# A helical minibinder at a tryptophan loop of a thermonuclease family protein

A tryptophan marked the site, set in a long loop beside a helix rich in acidic and hydrophobic residues. The target was a thermonuclease family protein from Alphaproteobacteria, and the binder was a helical miniprotein of 79 residues.

Target sequence: MRHGKSTILSFIFISLSATFALSADAESDPDIVTGDADILDADVIKIGNQRVILWGVDAPERNQSCYKNGQRWGCADAAKRTLELLAGRGEVTCYLTGEPDPFNRRFGVCESGGDQINEEMVRRGMALAFEEQSTDYVDIQMEAIVEERGLWAVDVQFEPPWEFRRANTPGGYR

Starting binder: MALTPLQRAFFDRYAALLRERKASGEISGEIAITKLHQMSRLLKIPAEDQERVAKELASTPEERALAEELLARLREREA

Predicted complex (target, then binder):
Amino acid sequence: MRHGKSTILSFIFISLSATFALSADAESDPDIVTGDADILDADVIKIGNQRVILWGVDAPERNQSCYKNGQRWGCADAAKRTLELLAGRGEVTCYLTGEPDPFNRRFGVCESGGDQINEEMVRRGMALAFEEQSTDYVDIQMEAIVEERGLWAVDVQFEPPWEFRRANTPGGYR
Amino acid sequence: MALTPLQRAFFDRYAALLRERKASGEISGEIAITKLHQMSRLLKIPAEDQERVAKELASTPEERALAEELLARLREREA
Repeated sequence: MRHGKSTILSFIFISLSATFALSADAESDPDIVTGDADILDADVIKIGNQRVILWGVDAPERNQSCYKNGQRWGCADAAKRTLELLAGRGEVTCYLTGEPDPFNRRFGVCESGGDQINEEMVRRGMALAFEEQSTDYVDIQMEAIVEERGLWAVDVQFEPPWEFRRANTPGGYR
Repeated sequence: MALTPLQRAFFDRYAALLRERKASGEISGEIAITKLHQMSRLLKIPAEDQERVAKELASTPEERALAEELLARLREREA
């Protein structure tokens, strides 16, 4: 009578219930958003109803001019096209942080197709590392500078986006 | 405002890049001096380091005048 470990069978059923909960947690996490991305700006994407500002990086503002070989260059449009390419590779997942801003946007680190989008924007020289938020992209920015990619091309001149906002955007909002 | 060893090594490498591109004719002295100033603002390079490199890059009276103007702007932001 004591060799019947009925308690073991009860534990097995409990274990199956725990497995069920893992799937629900991943899909219901309010800090993770996954889906097709709409590109709103050179460093802002939208997945469903969630607007995501790329964490730790800063791209040229929509109304910001750069100069290439002494001529005006639409660097914000070039950066936005790069983001469209990166996010257009398939499903995008963003890991959100912080609280929504007054425009209902959250910062996030986004990935698609095996690439971290935030990192690739900096690696291609289409966004700057924003060290006030994160040091994660500083070394990648140094690589982009030495390799003369995007904004760092030898014939390109630009103002840092945060300096442009400070002078040209009420309150300095991104 | 002292640079870290990493920041200084990077600045020296970037200054060497500007000298090379100017010497090859890929950029003018004006462009080289402007890019030096841009990098100095981004990395918060001490004004005396920008001044030293800008003197190496400036070959004409116009380039020297540009270097002096940008150096004055950098010193103003340091204050």

All structures and outcomes came from calculations on the modelled interface, with nothing measured in the laboratory. Each variant was made from the best design so far, called the current lead, and compared with it. The starting binder, which was the first lead, could not be placed reliably on the target.

## The binder's helices and loop as a docking surface

Ile27→Phe + Arg77→Gln decreased predicted affinity. The first replacement put an aromatic ring in a binder loop, and the second removed a positive charge from helix 4. Neither this variant nor the starting binder had a dependable binding mode, so no contact could account for the difference.

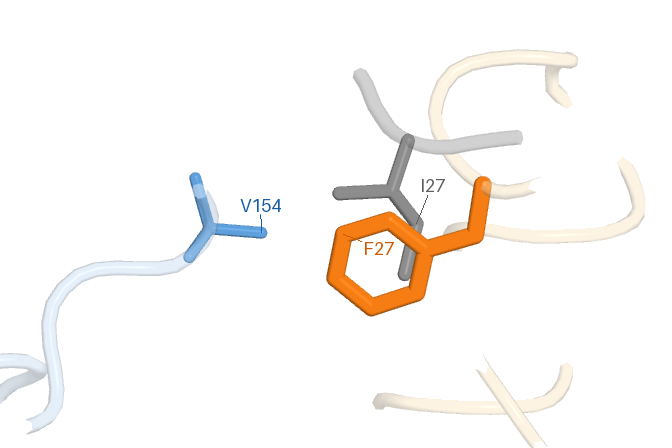
Ile27→Phe near target Val154, with the old side chain in gray, the new one in orange and target residues in blue. Only one of the repeated predictions is pictured each time, with dashes for its possible hydrogen bonds; a bond that most other predictions lack is treated as absent in the text.

With Arg13→Tyr + Lys35→Trp, computed binding went down. Helices 1 and 2 of the binder each exchanged a basic side chain for an aromatic one. Losing positive charge may have been unhelpful against an acidic site, but the placement remained too uncertain to tell.

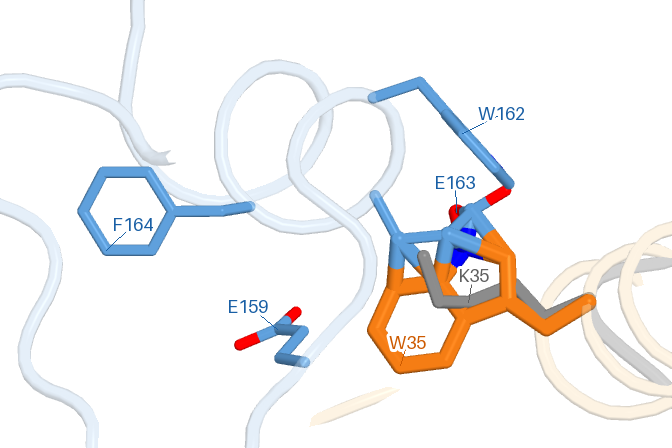
Lys35→Trp with target Glu159, Trp162, Glu163 and Phe164, the old binder superimposed on the new pose.

Leu17→Phe, in helix 1, lowered predicted affinity. The larger hydrophobic side chain left the binder without a settled orientation, and the starting design remained the current lead.

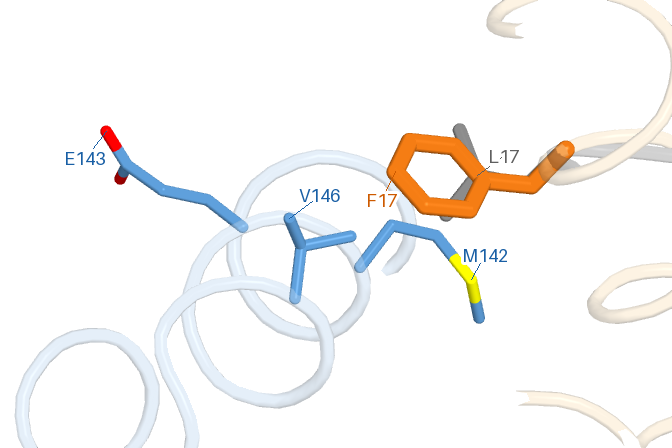
Leu17→Phe with target Met142, Glu143 and Val146, the old binder superimposed on the new pose.

Leu42→Ala + Arg77→Leu increased predicted affinity, and this variant became the current lead. A defined complex now emerged, with binder Ala42 in helix 2 resting against target Trp152, and binder Leu77 against target Glu163. A methyl group may have let the helix approach the tryptophan more closely than a branched leucine allowed, although this variant alone could not separate the two replacements.

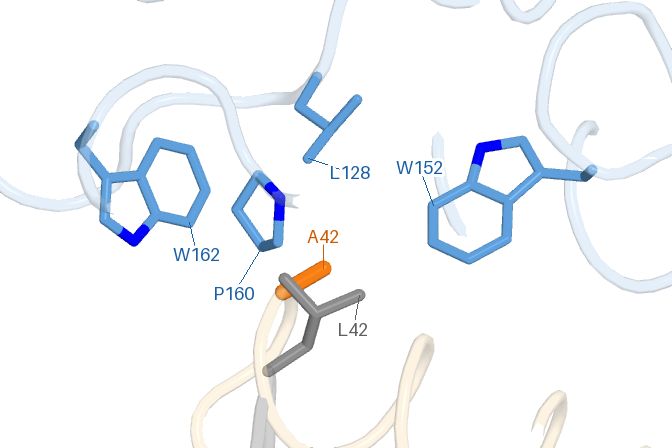
Leu42→Ala among target Leu128, Trp152, Pro160 and Trp162.

## Helix 2 along the target's loop

Lys35→Glu + Gln38→Pro sent computed binding sharply down. In the current lead, Lys35 hydrogen-bonded to the backbone of target Ala153 and Val156, while Gln38 lay against target Phe158 and hydrogen-bonded to its backbone. The variant had no reliable pose. Glutamate cannot donate hydrogen bonds to backbone carbonyls as lysine does, and proline both lacks the glutamine amide and tends to distort a helix, so either replacement could have been responsible.

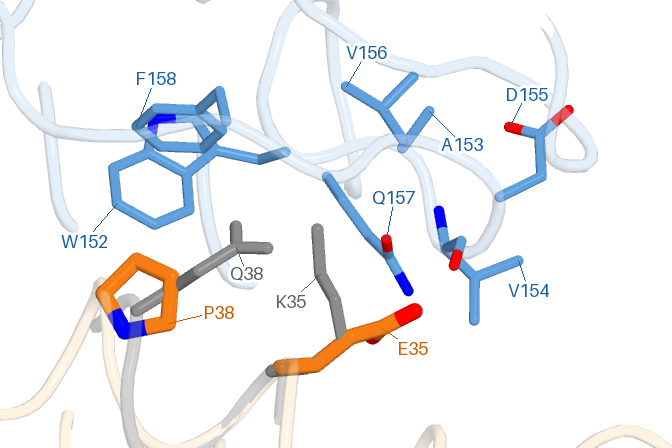
Lys35→Glu + Gln38→Pro beside the target loop from Trp152 to Phe158, the variant superimposed on the earlier design's pose.

Predicted affinity decreased with Gln38→Phe. The new ring touched target Phe158 and Glu159, but the backbone hydrogen bond was gone. Binder Leu6, Gln7 and Leu43 also lost their contacts with Asp139, Met142 and Gln141, respectively, on the target helix. Aromatic packing apparently could not stand in for a polar bond that helped to align the binder.

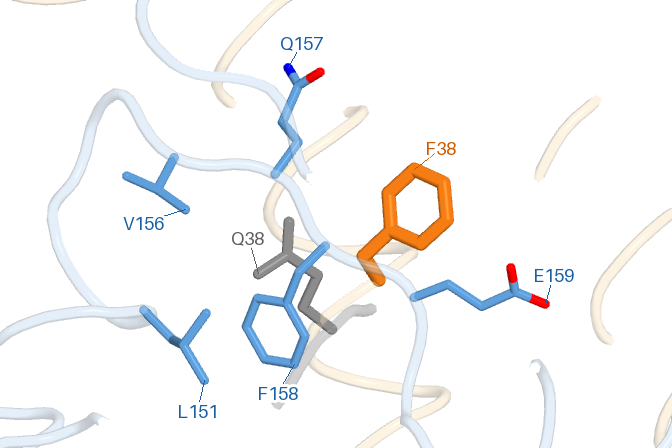
Gln38→Phe beside target Leu151, Val156, Gln157, Phe158 and Glu159.

Arg41→Tyr + Lys44→Asn brought computed binding down. Binder Arg41 had formed salt bridges with target Glu159 and Glu163 and leaned on Pro160, whereas Lys44, in the loop after helix 2, had no consistent partner. The variant could no longer be positioned with confidence. Loss of the arginine's charge pairing was the likelier cause, though it was not tested alone here.

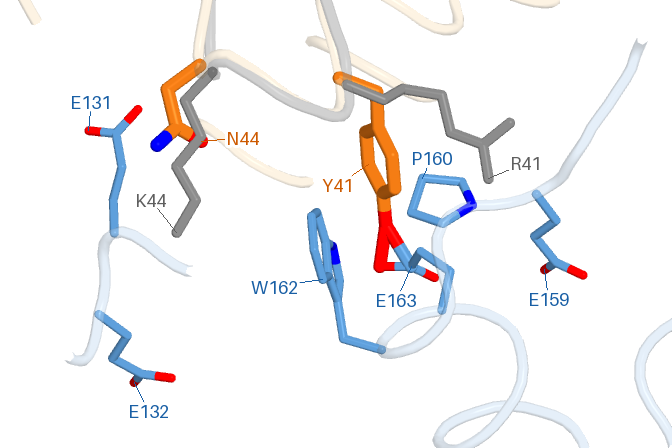
Arg41→Tyr + Lys44→Asn with target Glu131, Glu132, Glu159, Pro160, Trp162 and Glu163.

## The rim of the site and its polar contacts

Leu77→Arg left predicted affinity essentially unchanged and was not kept. The restored arginine lay against target Glu163 as leucine had, and added a salt bridge to it, a reminder that an extra ion pair need not bring a net gain. This variant differed from the starting binder only by Leu42→Ala, which pointed to the alanine as the source of the earlier improvement.

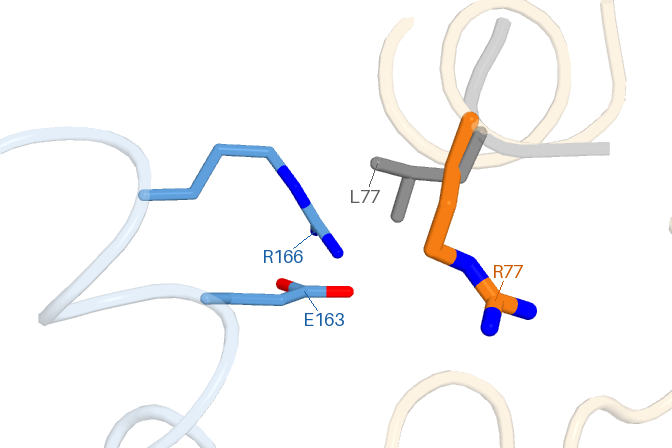
Leu77→Arg near target Glu163 and Arg166.

After Ile31→Trp, computed binding held about level, and the current lead stayed in place. Ile31, in helix 2, had only grazed target Val154. Tryptophan hydrogen-bonded to that residue's backbone and reached Asp155 and Gln157, while binder Phe10 gained a contact with target Val146. The cost of accommodating a large, rigid ring may have cancelled these additions.

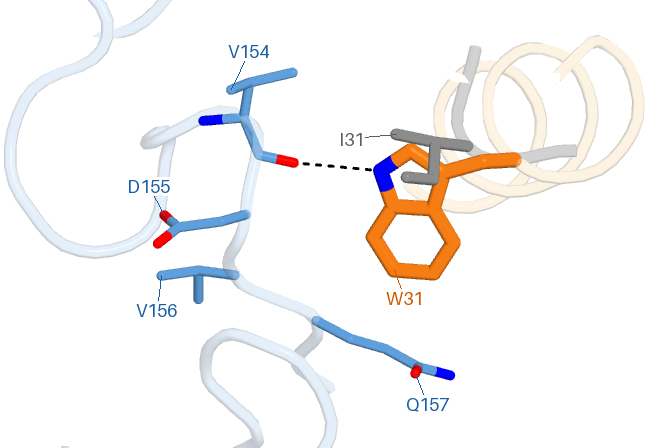
Ile31→Trp beside target Val154, Asp155, Val156 and Gln157.

Leu17→Phe, this time on the Ala42-containing lead, made no appreciable difference to predicted affinity and was set aside. Both side chains merely brushed target Val146 and Glu148. Elsewhere, binder Phe10 gained target Ile145, and Lys35 gained contact with Val154 and a hydrogen bond to the backbone of Trp152. Against this, binder Leu6, Gln7 and Met39 lost their packing on the target helix, so contacts seemed to be redistributed without benefit.

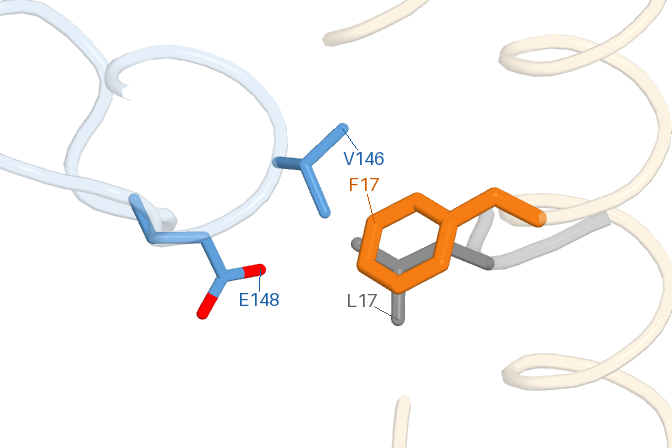
Leu17→Phe near target Val146 and Glu148.

Arg21→Thr caused a large decrease in predicted affinity. From helix 1 of the binder, Arg21 had formed a salt bridge with target Glu148, and without it the variant had no trustworthy pose. Threonine is short, neutral and a poor helix former, and so presumably could not maintain this anchor.

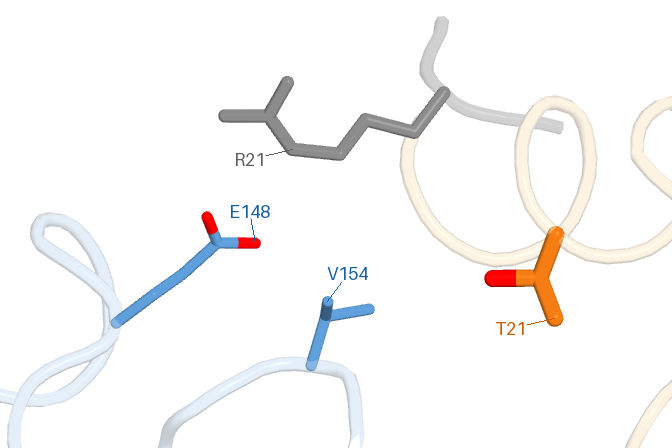
Arg21→Thr near target Glu148 and Val154, the variant superimposed on the earlier design's pose.

Computed binding went down with Leu77→Trp. The tryptophan retained the packing against target Glu163 and added a hydrogen bond to it, so the contacts did not explain the loss. Since leucine and arginine had been interchangeable, the bulky ring may simply have fitted this position less well.

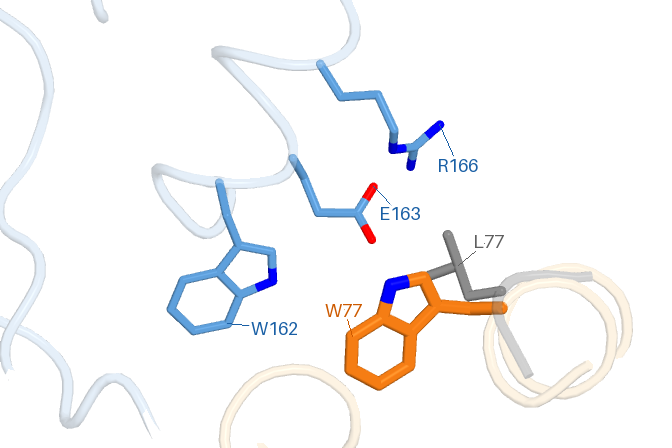
Leu77→Trp near target Trp162, Glu163 and Arg166.

Lys35→Arg + Arg41→Lys decreased predicted affinity steeply. Both replacements preserved positive charge, yet the binder lost its defined orientation. Lys35 had been bonded to the backbone of target Ala153 and Val156, and Arg41 to the side chains of Glu159 and Glu163. Lysine's compact ammonium group and arginine's flat guanidinium differ in reach and bonding geometry, which suggested that at least one position needed more than charge.

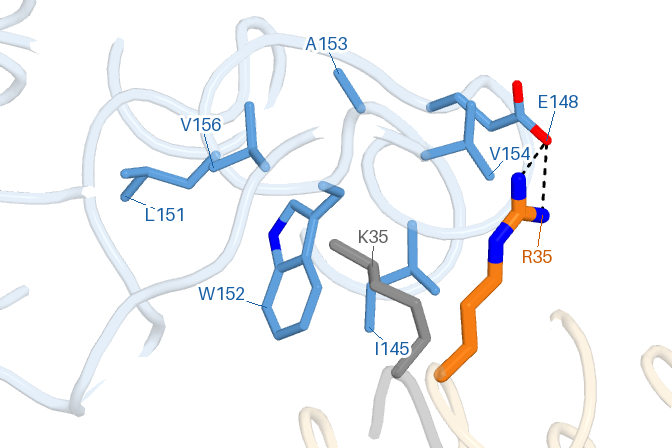
Lys35→Arg among target Ile145, Glu148, Leu151, Trp152, Ala153, Val154 and Val156.

Arg21→Asp lowered computed binding. The salt bridge to target Glu148 disappeared, and the aspartate found no lasting partner. Binder Leu6, Gln7 and Met39 lost their packing on the target helix, although Phe10 picked up Ile145. Because neutral threonine had fared worse still, the missing arginine seemed a better explanation than repulsion between two acids.

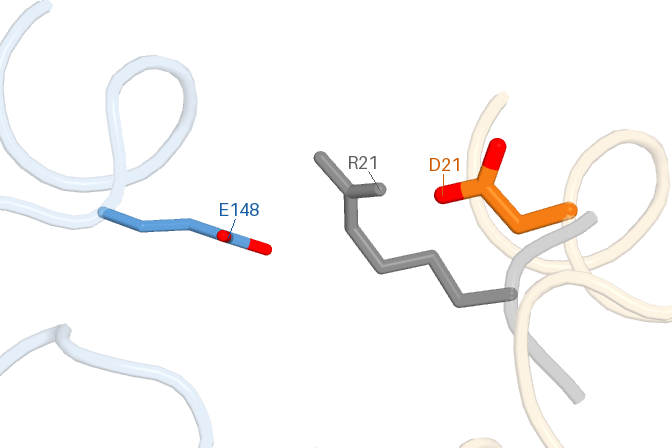
Arg21→Asp near target Glu148.

## Side-chain fit at the center and edges of the interface

Ile31→Met produced a large increase in predicted affinity, making this variant the current lead. Where isoleucine had scarcely reached target Val154, methionine lay against Gln157, and binder Phe10 gained contact with target Val146. An unbranched, flexible side chain may have followed the loop's surface more easily than isoleucine or tryptophan. Tryptophan had made both of these contacts without benefit, however, so they could not fully explain the gain.

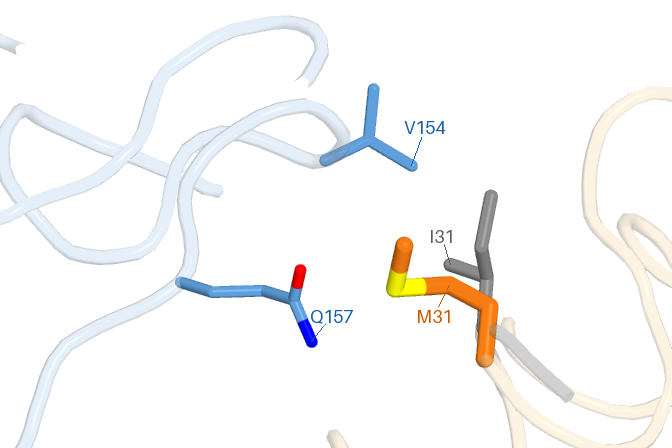
Ile31→Met beside target Val154 and Gln157.

With Glu76→Ser, computed binding went far down. Neither side chain at this position in helix 4 made a persistent contact with the target, leaving the result without a direct explanation. Serine favors helices less than glutamate does, so an effect on the binder's own structure was possible.

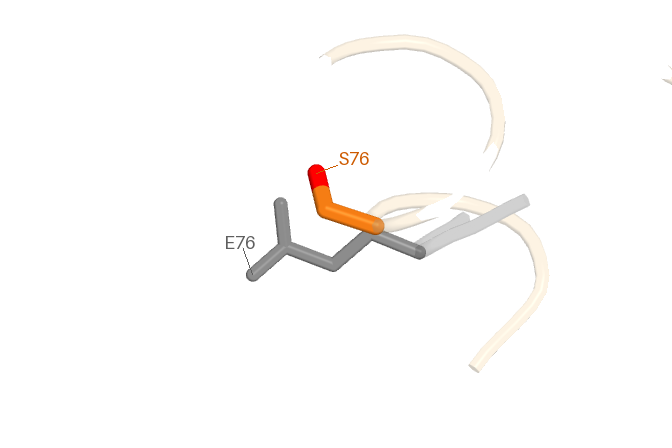
Glu76→Ser, with no target residue near enough to be drawn.

Predicted affinity increased greatly with Phe10→Leu, which was carried forward as the current lead. From helix 1, leucine touched the same target residues as phenylalanine had: Met142, Glu143 and Val146. Binder Ala42 now also reached target Leu128, and the backbone of Lys44 hydrogen-bonded to target Glu131. Meanwhile, binder Met31 let go of Gln157, and Leu43 of Ile145. The smaller side chain appeared to let the binder settle differently while still covering the hydrophobic patch on the target helix.

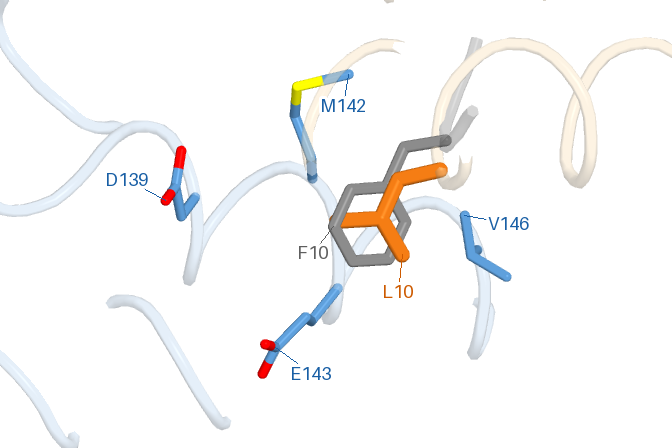
Phe10→Leu against target Asp139, Met142, Glu143 and Val146.

Arg41→Asn drove computed binding down by a wide margin. Asparagine still touched target Pro160, but the salt bridge with Glu163 became a hydrogen bond from a neutral amide. Binder Met31 and Leu43 regained the contacts just lost, while Leu10, Leu17 and Lys35 lost their packing with target Glu143, Glu148 and Val154, respectively. This single replacement supported the inference that arginine's reach and charge mattered, consistent with the paired variants carrying tyrosine or lysine here.

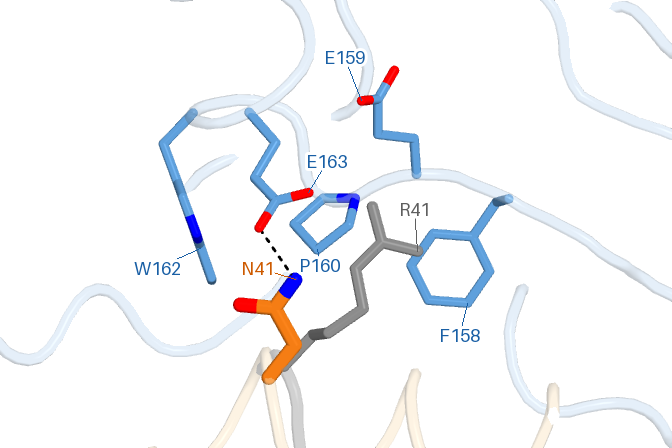
Arg41→Asn beside target Phe158, Glu159, Pro160, Trp162 and Glu163.

## The assembled interface

The best design overall carried Phe10→Leu + Ile31→Met + Leu42→Ala + Arg77→Leu. Its predicted affinity was far higher than that of the starting binder, and its interface was modelled with confidence.

Final binder: MALTPLQRALFDRYAALLRERKASGEISGEMAITKLHQMSRALKIPAEDQERVAKELASTPEERALAEELLARLRELEA

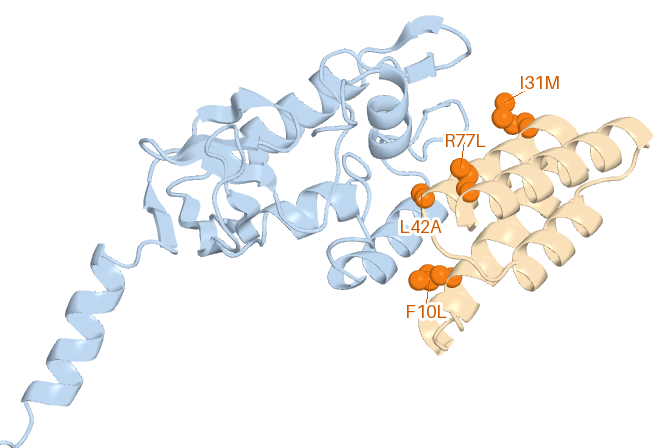
The whole final complex, with the target in pale blue, the binder in pale orange and side chains that differ from the start as orange spheres.

Along the target helix, the predictions favored a moderately sized hydrophobic residue, binder Leu10, over Met142 and Val146. Binder Tyr14, Met39 and Leu43 extended the packing across Gln141, Met142, Ile145 and Val146, while Leu6 and Gln7 met Asp139, though none of these five was varied. Against the target's Trp152 and Leu128, the small Ala42 was preferred to leucine. Flexible methionine did best at binder position 31, despite having no steady contact in the final model.

The polar surface favored precisely placed donors. Binder Gln38 bonded to the backbone of target Phe158, and Lys35, which was only ever replaced alongside another residue, to that of Ala153 and Val156. Long basic side chains met the target's acids: Arg21 with Glu148, Arg41 with Glu163 and Arg13 with Glu147, the first two supported by single replacements.

The predictions argued against shortening Arg21 or Arg41, treating lysine and arginine as equivalent, or assuming that a residue without target contacts, such as Glu76, was free to change. They also gave no support to adding aromatic bulk at binder positions 17, 31, 38 or 77. What they favored was compact hydrophobic packing, framed by backbone hydrogen bonds and arginine salt bridges.